Client: The target is QslA, the LasR-specific antiactivator from Pseudomonas: MTNSNNLIVLPSNTHPVEIPAADGQPGLTLTWPIPTQPAADQGILLAESWLAGEADGYLWTRLVHGRIEHMDNWRRMAFEIGFLTRLQQRLGRMPE

The starting binder is: SLLSGESLEEKLQRLRVRAFELVLRHILRKVVKRYGGAGLSKKEQRRIIKEIVKEDSEEVKTMSYLDLDKKVKKIRKKFEKAIKKLAAQ

Consultant: All structures and binding changes here are computed predictions, not measurements.

Client: In the binder's first helix, L22 touches target Q88, L91 and G92, and H26 touches target L91. Is L22V+H26L a good or bad idea for binding?

Consultant: Neither, really. Predicted binding holds steady, so the starting design remains the incumbent. The smaller V22 keeps only target L91, while L26 reaches target W50, perhaps offsetting the loss.

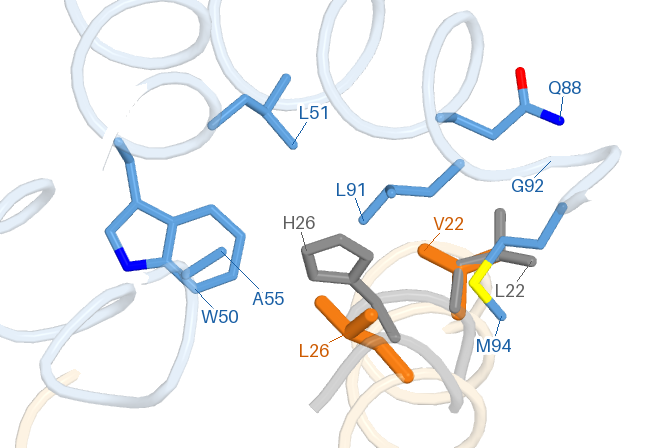
L22V+H26L near target W50, Q88 and L91, with old side chains gray, new ones orange and target residues blue. In every panel, a dashed line is a polar contact in that particular model; the description keeps to bonds found in a majority of the models.

Client: Suppose L12M+L66A were introduced. First-helix L12 rests against target M77, E80 and I81; third-helix L66 has no lasting contact.

Consultant: Binding is predicted to weaken. M12 loses target M77, so flexible methionine may fit less snugly than branched leucine, though L66A could contribute.

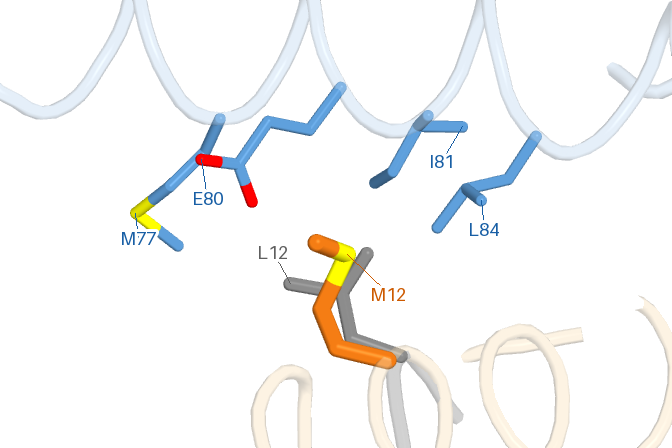
L12M beside target M77, E80 and I81.

Client: Would Y65H+K70R be a stronger or weaker candidate? In the third helix, Y65 touches target E80, and K70 has no steady partner.

Consultant: Neither; it is modelled as equivalent. H65 hydrogen-bonds to target E80 and meets W60, L63, V64 and R67, while R70 stays free. Binder L8 loses target M77, which may cancel any benefit.

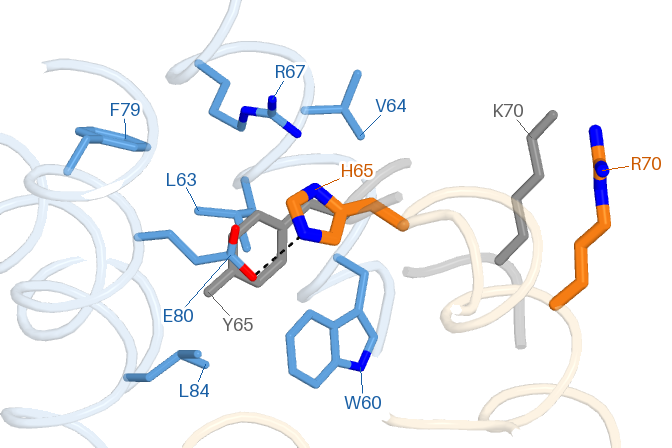
Y65H+K70R with target W60, V64, R67 and E80.

Client: Is L12F+K30L tighter or looser than the incumbent? L12 sits on target M77, E80 and I81; first-helix K30 holds nothing steadily.

Consultant: Looser, by prediction. F12 keeps the same partners and L30 finds none, so the contacts don't explain it.

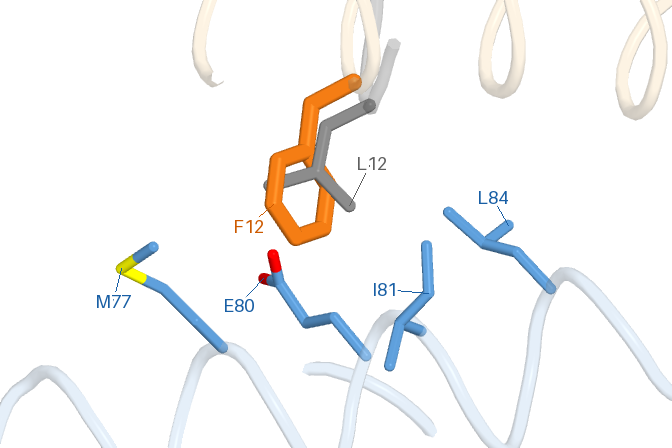
L12F beside target M77, E80 and I81.

Client: Would L15I+L66H be a gain or a loss? First-helix L15 touches target L84 and has a backbone hydrogen bond with Q88; binder L66 is unengaged.

Consultant: A predicted loss. I15 keeps those contacts and adds target I81, and H66 grazes target V64, but binder L8 loses target M77. Isoleucine branches nearer the backbone and may suit this helix less well.

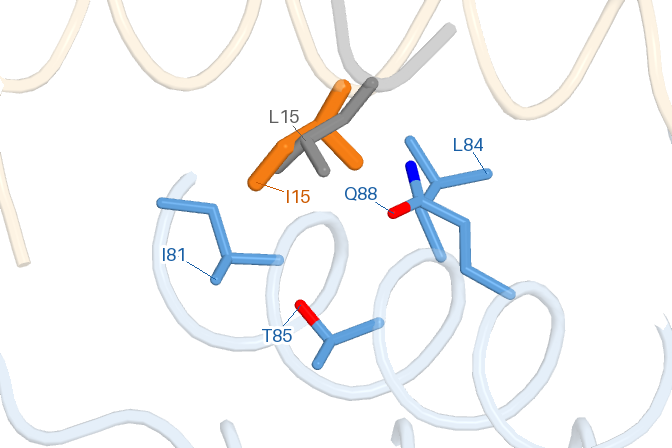
L15I near target I81, L84 and Q88.

Client: R16Y+L22H: good idea or bad? First-helix R16 forms a salt bridge with target E80, and L22 meets target Q88, L91 and G92.

Consultant: Bad idea; predicted binding drops. H22 keeps leucine's partners, Y16 trades the bridge for target W60 and L84, and binder Y65 loses target E80. Polar histidine may sit poorly against target L91, though either substitution could be responsible.

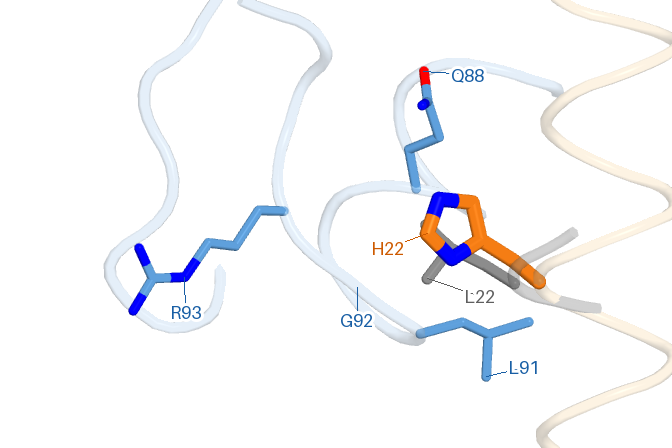
L22H near target Q88, L91 and G92.

Client: What would happen with L8F+L68I? First-helix L8 lies against target W32 and M77; third-helix L68 makes no regular contact.

Consultant: Binding is expected to improve, and this variant becomes the incumbent. F8 adds target L30 and W74, I68 reaches target W60, and binder R29 meets target M94. The larger ring plausibly fills an aromatic, hydrophobic pocket, but the two substitutions' effects can't be separated.

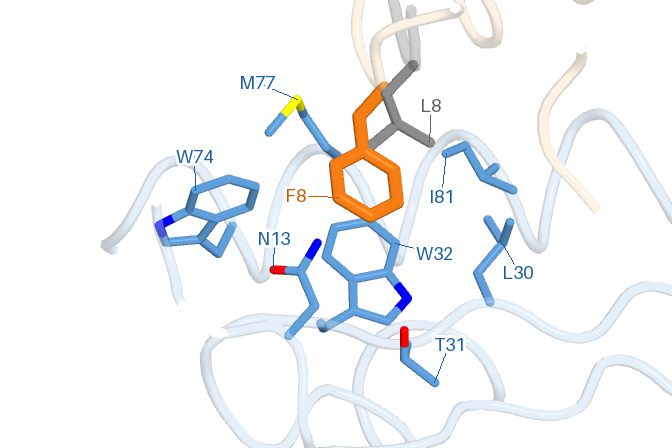
L8F among target L30, W32, W74 and M77.

Client: Is R16K+R25E stronger or weaker? R16 bridges to target E80 but also lies near target R67; first-helix R25 just brushes target E96.

Consultant: Stronger, the predictions suggest, so both substitutions carry forward. K16 lies against target W60, and E25 has no stable partner. Binder V23 and L66 gain target L59 and V64, respectively. Easing repulsion from the target's positive R67 may outweigh the lost bridge.

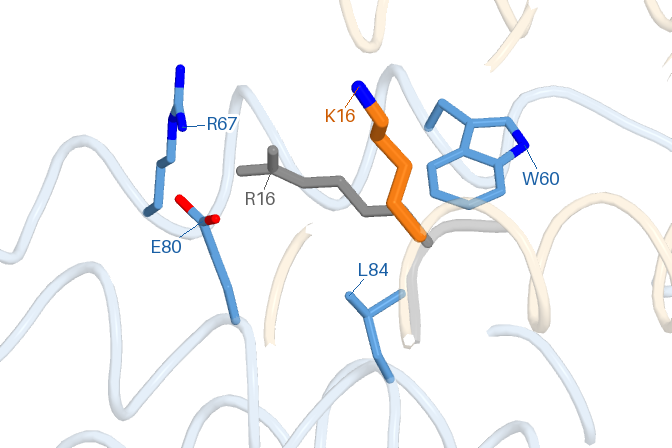
R16K with target W60, R67 and E80.

Client: Is L12M+K16Q tighter or looser? L12 covers target M77, E80 and I81, and K16 leans on target W60.

Consultant: Far looser, as modelled. M12 retains only target E80, Q16 disengages, and binder F8 loses target L30 and W74. The start of the helix seems to lose its seating.

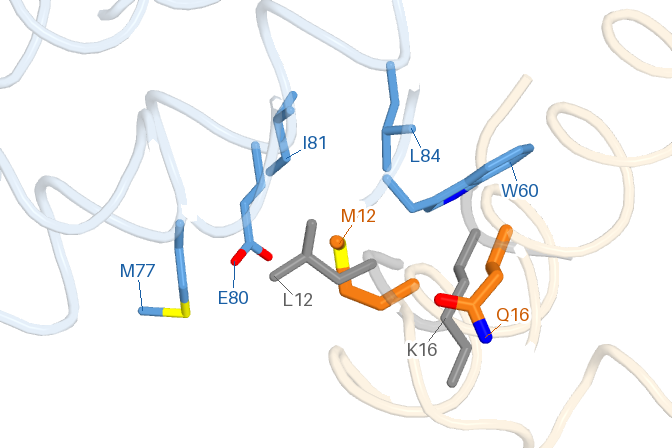
L12M+K16Q near target W60, M77, E80 and I81.

Client: R18Q+D69W: gain or loss? First-helix R18 touches target Q88. Third-helix D69 touches target Y58 and W60, hydrogen-bonding to the W60 and T61 backbone and the T61 side chain.

Consultant: A large predicted loss. Q18 hydrogen-bonds to target Q88, but W69 merely rests on target G57 and W60. Bulky tryptophan probably cannot replace the small carboxylate's hydrogen bonds.

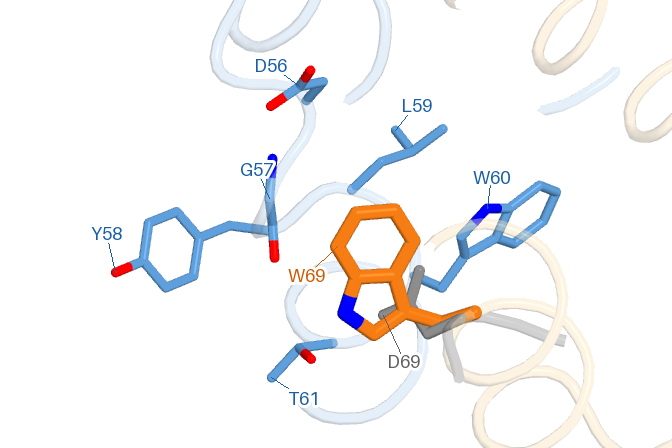
D69W near target G57, Y58, W60 and T61.

Client: Is L12N+L15V a good or bad idea? Together these binder leucines cover target M77, E80, I81 and L84, with a backbone hydrogen bond to Q88.

Consultant: Bad idea; predicted binding falls sharply. No reliable bound arrangement emerges, so new contacts are unknown. Polar asparagine and shorter valine presumably leave that largely hydrophobic surface poorly covered.

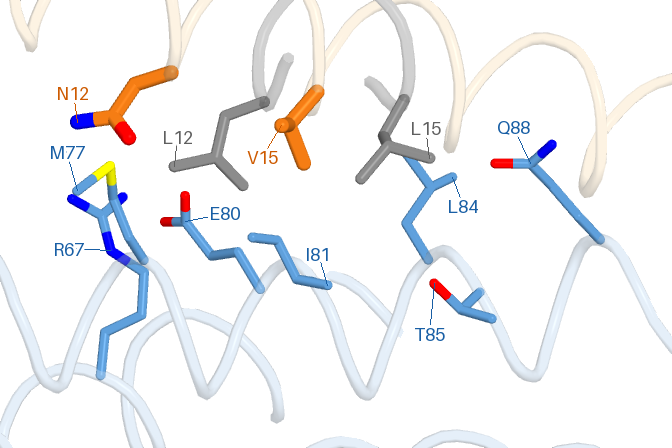
L12N+L15V with target M77, I81 and L84.

Client: Suppose the binder carried R18S+Y65W. R18 touches target Q88, and Y65 now meets target W60, L63, V64 and R67 and hydrogen-bonds to E80.

Consultant: Binding is expected to weaken. S18 hydrogen-bonds to target Q88, but binder L15 loses its own bond there. W65 gains target L84 while losing R67 and E80, so tyrosine's hydroxyl may be missed.

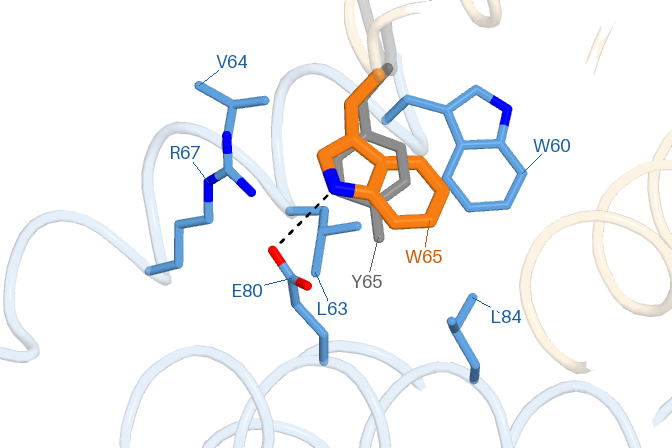
Y65W among target W60, V64, E80 and L84.

Client: Would A19T+H26R be stronger or weaker? In the first helix, A19 touches target W60, and H26 touches target L91.

Consultant: Stronger in the predictions, making it the incumbent. T19 adds target L84 and L87, while R26 keeps target L91 and hydrogen-bonds to the A55 backbone. Threonine may fill spare room while arginine supplies reach.

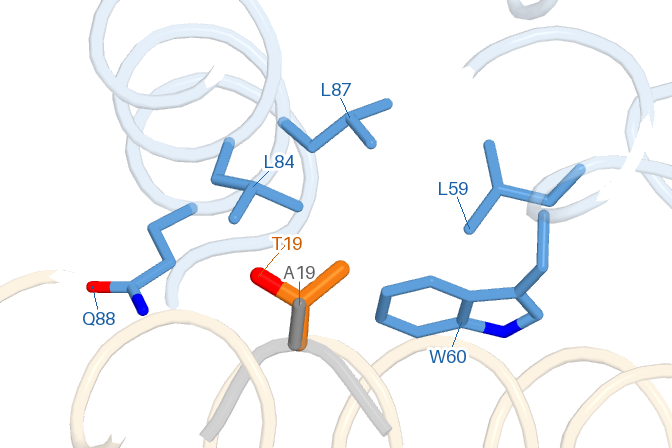
A19T among target W60, L84 and L87.

Client: Is L12F+F20D tighter or looser than that? L12 still contacts target M77, E80 and I81; first-helix F20 only skims target W60.

Consultant: Far looser, by prediction, with no dependable placement on the target. Phenylalanine may crowd position 12, and aspartate puts a charge near a hydrophobic surface.

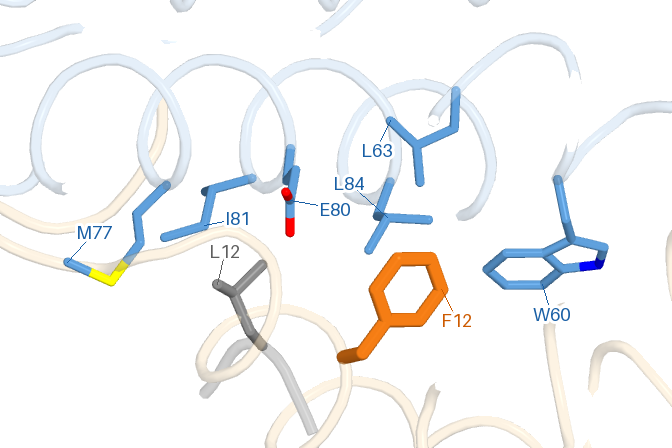
L12F, laid onto the incumbent's pose, near target M77, E80 and I81.

Client: Would K30L+D69A be a gain or a loss? K30 now hydrogen-bonds to the target's E54 backbone, and D69 to target W60 and T61.

Consultant: A computed loss. L30 has no lasting contact, and A69 only touches target W60. Neither side chain can hydrogen-bond, which is the likely cost.

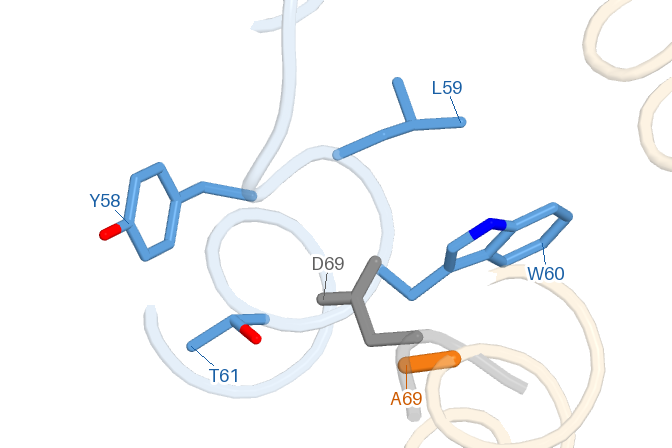
D69A near target Y58, W60 and T61.

Client: R18F+E25D: good idea or bad? R18 lies along target Q88, while E25 has no consistent partner.

Consultant: Bad idea; modelled binding drops. F18 still touches target Q88 and D25 stays free, but binder V23 loses target W50 and L59, hinting at a shift along the helix.

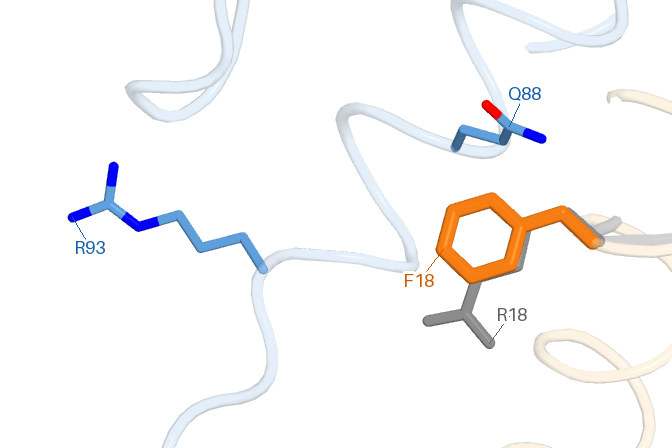
R18F beside target Q88 and R93.

Client: What would L12N+R18M do? L12 sits against target M77, E80 and I81, and R18 against target Q88.

Consultant: Binding is predicted to weaken greatly, and no trustworthy complex emerges. The earlier L12N variant fares similarly, suggesting that asparagine suits this patch poorly, though it never appears alone.

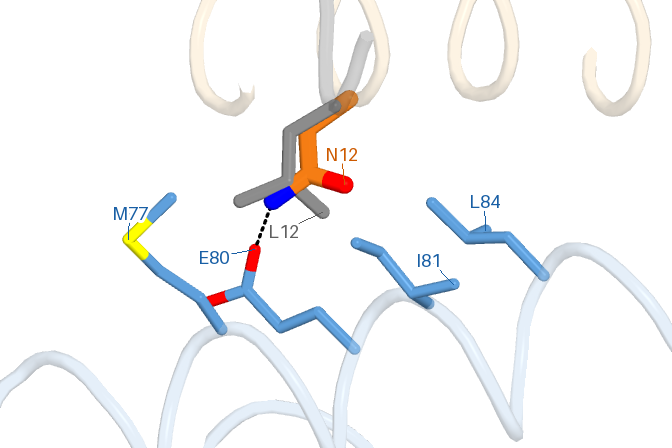
L12N with target M77, E80 and I81.

Client: Which design comes out best overall?

Consultant: The incumbent, L8F+R16K+A19T+R25E+H26R+L68I, has a confidently modelled interface and is predicted to bind far better than the start: SLLSGESFEEKLQRLKVRTFELVLERILRKVVKRYGGAGLSKKEQRRIIKEIVKEDSEEVKTMSYLDIDKKVKKIRKKFEKAIKKLAAQ

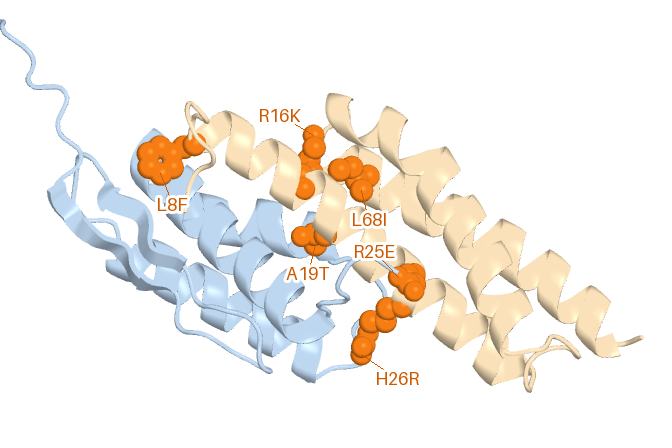
The final complex, with the target pale blue, the binder pale orange and side chains that differ from the start as orange spheres.

Client: So what does this target want from a binder?

Consultant: The predictions favor a hydrophobic face on the first helix, with hydrogen bonds around it. Since the substitutions come in pairs, each position's preference is an inference.

On that face, they favor an aromatic F8 among target L30, W32, W74 and M77, and leucines at 12, 15 and 22 along the target helix running from M77 to L91. Target W60 is a hub, met by the binder's compact T19, the long chain of K16 and, from the third helix, Y65, I68 and D69.

For polar contacts, they favor a small carboxylate at 69 for target W60 and T61, and a hydrogen-bonding ring at 65, tyrosine or perhaps histidine, for target E80. Long, basic side chains at 26 and 30 reach the target backbone at A55 and E54, and binder R18 is best kept beside target Q88.

Above all, the predictions argue against replacing binder L12, since every variant with methionine, phenylalanine or asparagine there fares worse. They also discourage removing the hydrogen bonds of binder D69, or swapping binder L15 for isoleucine or valine.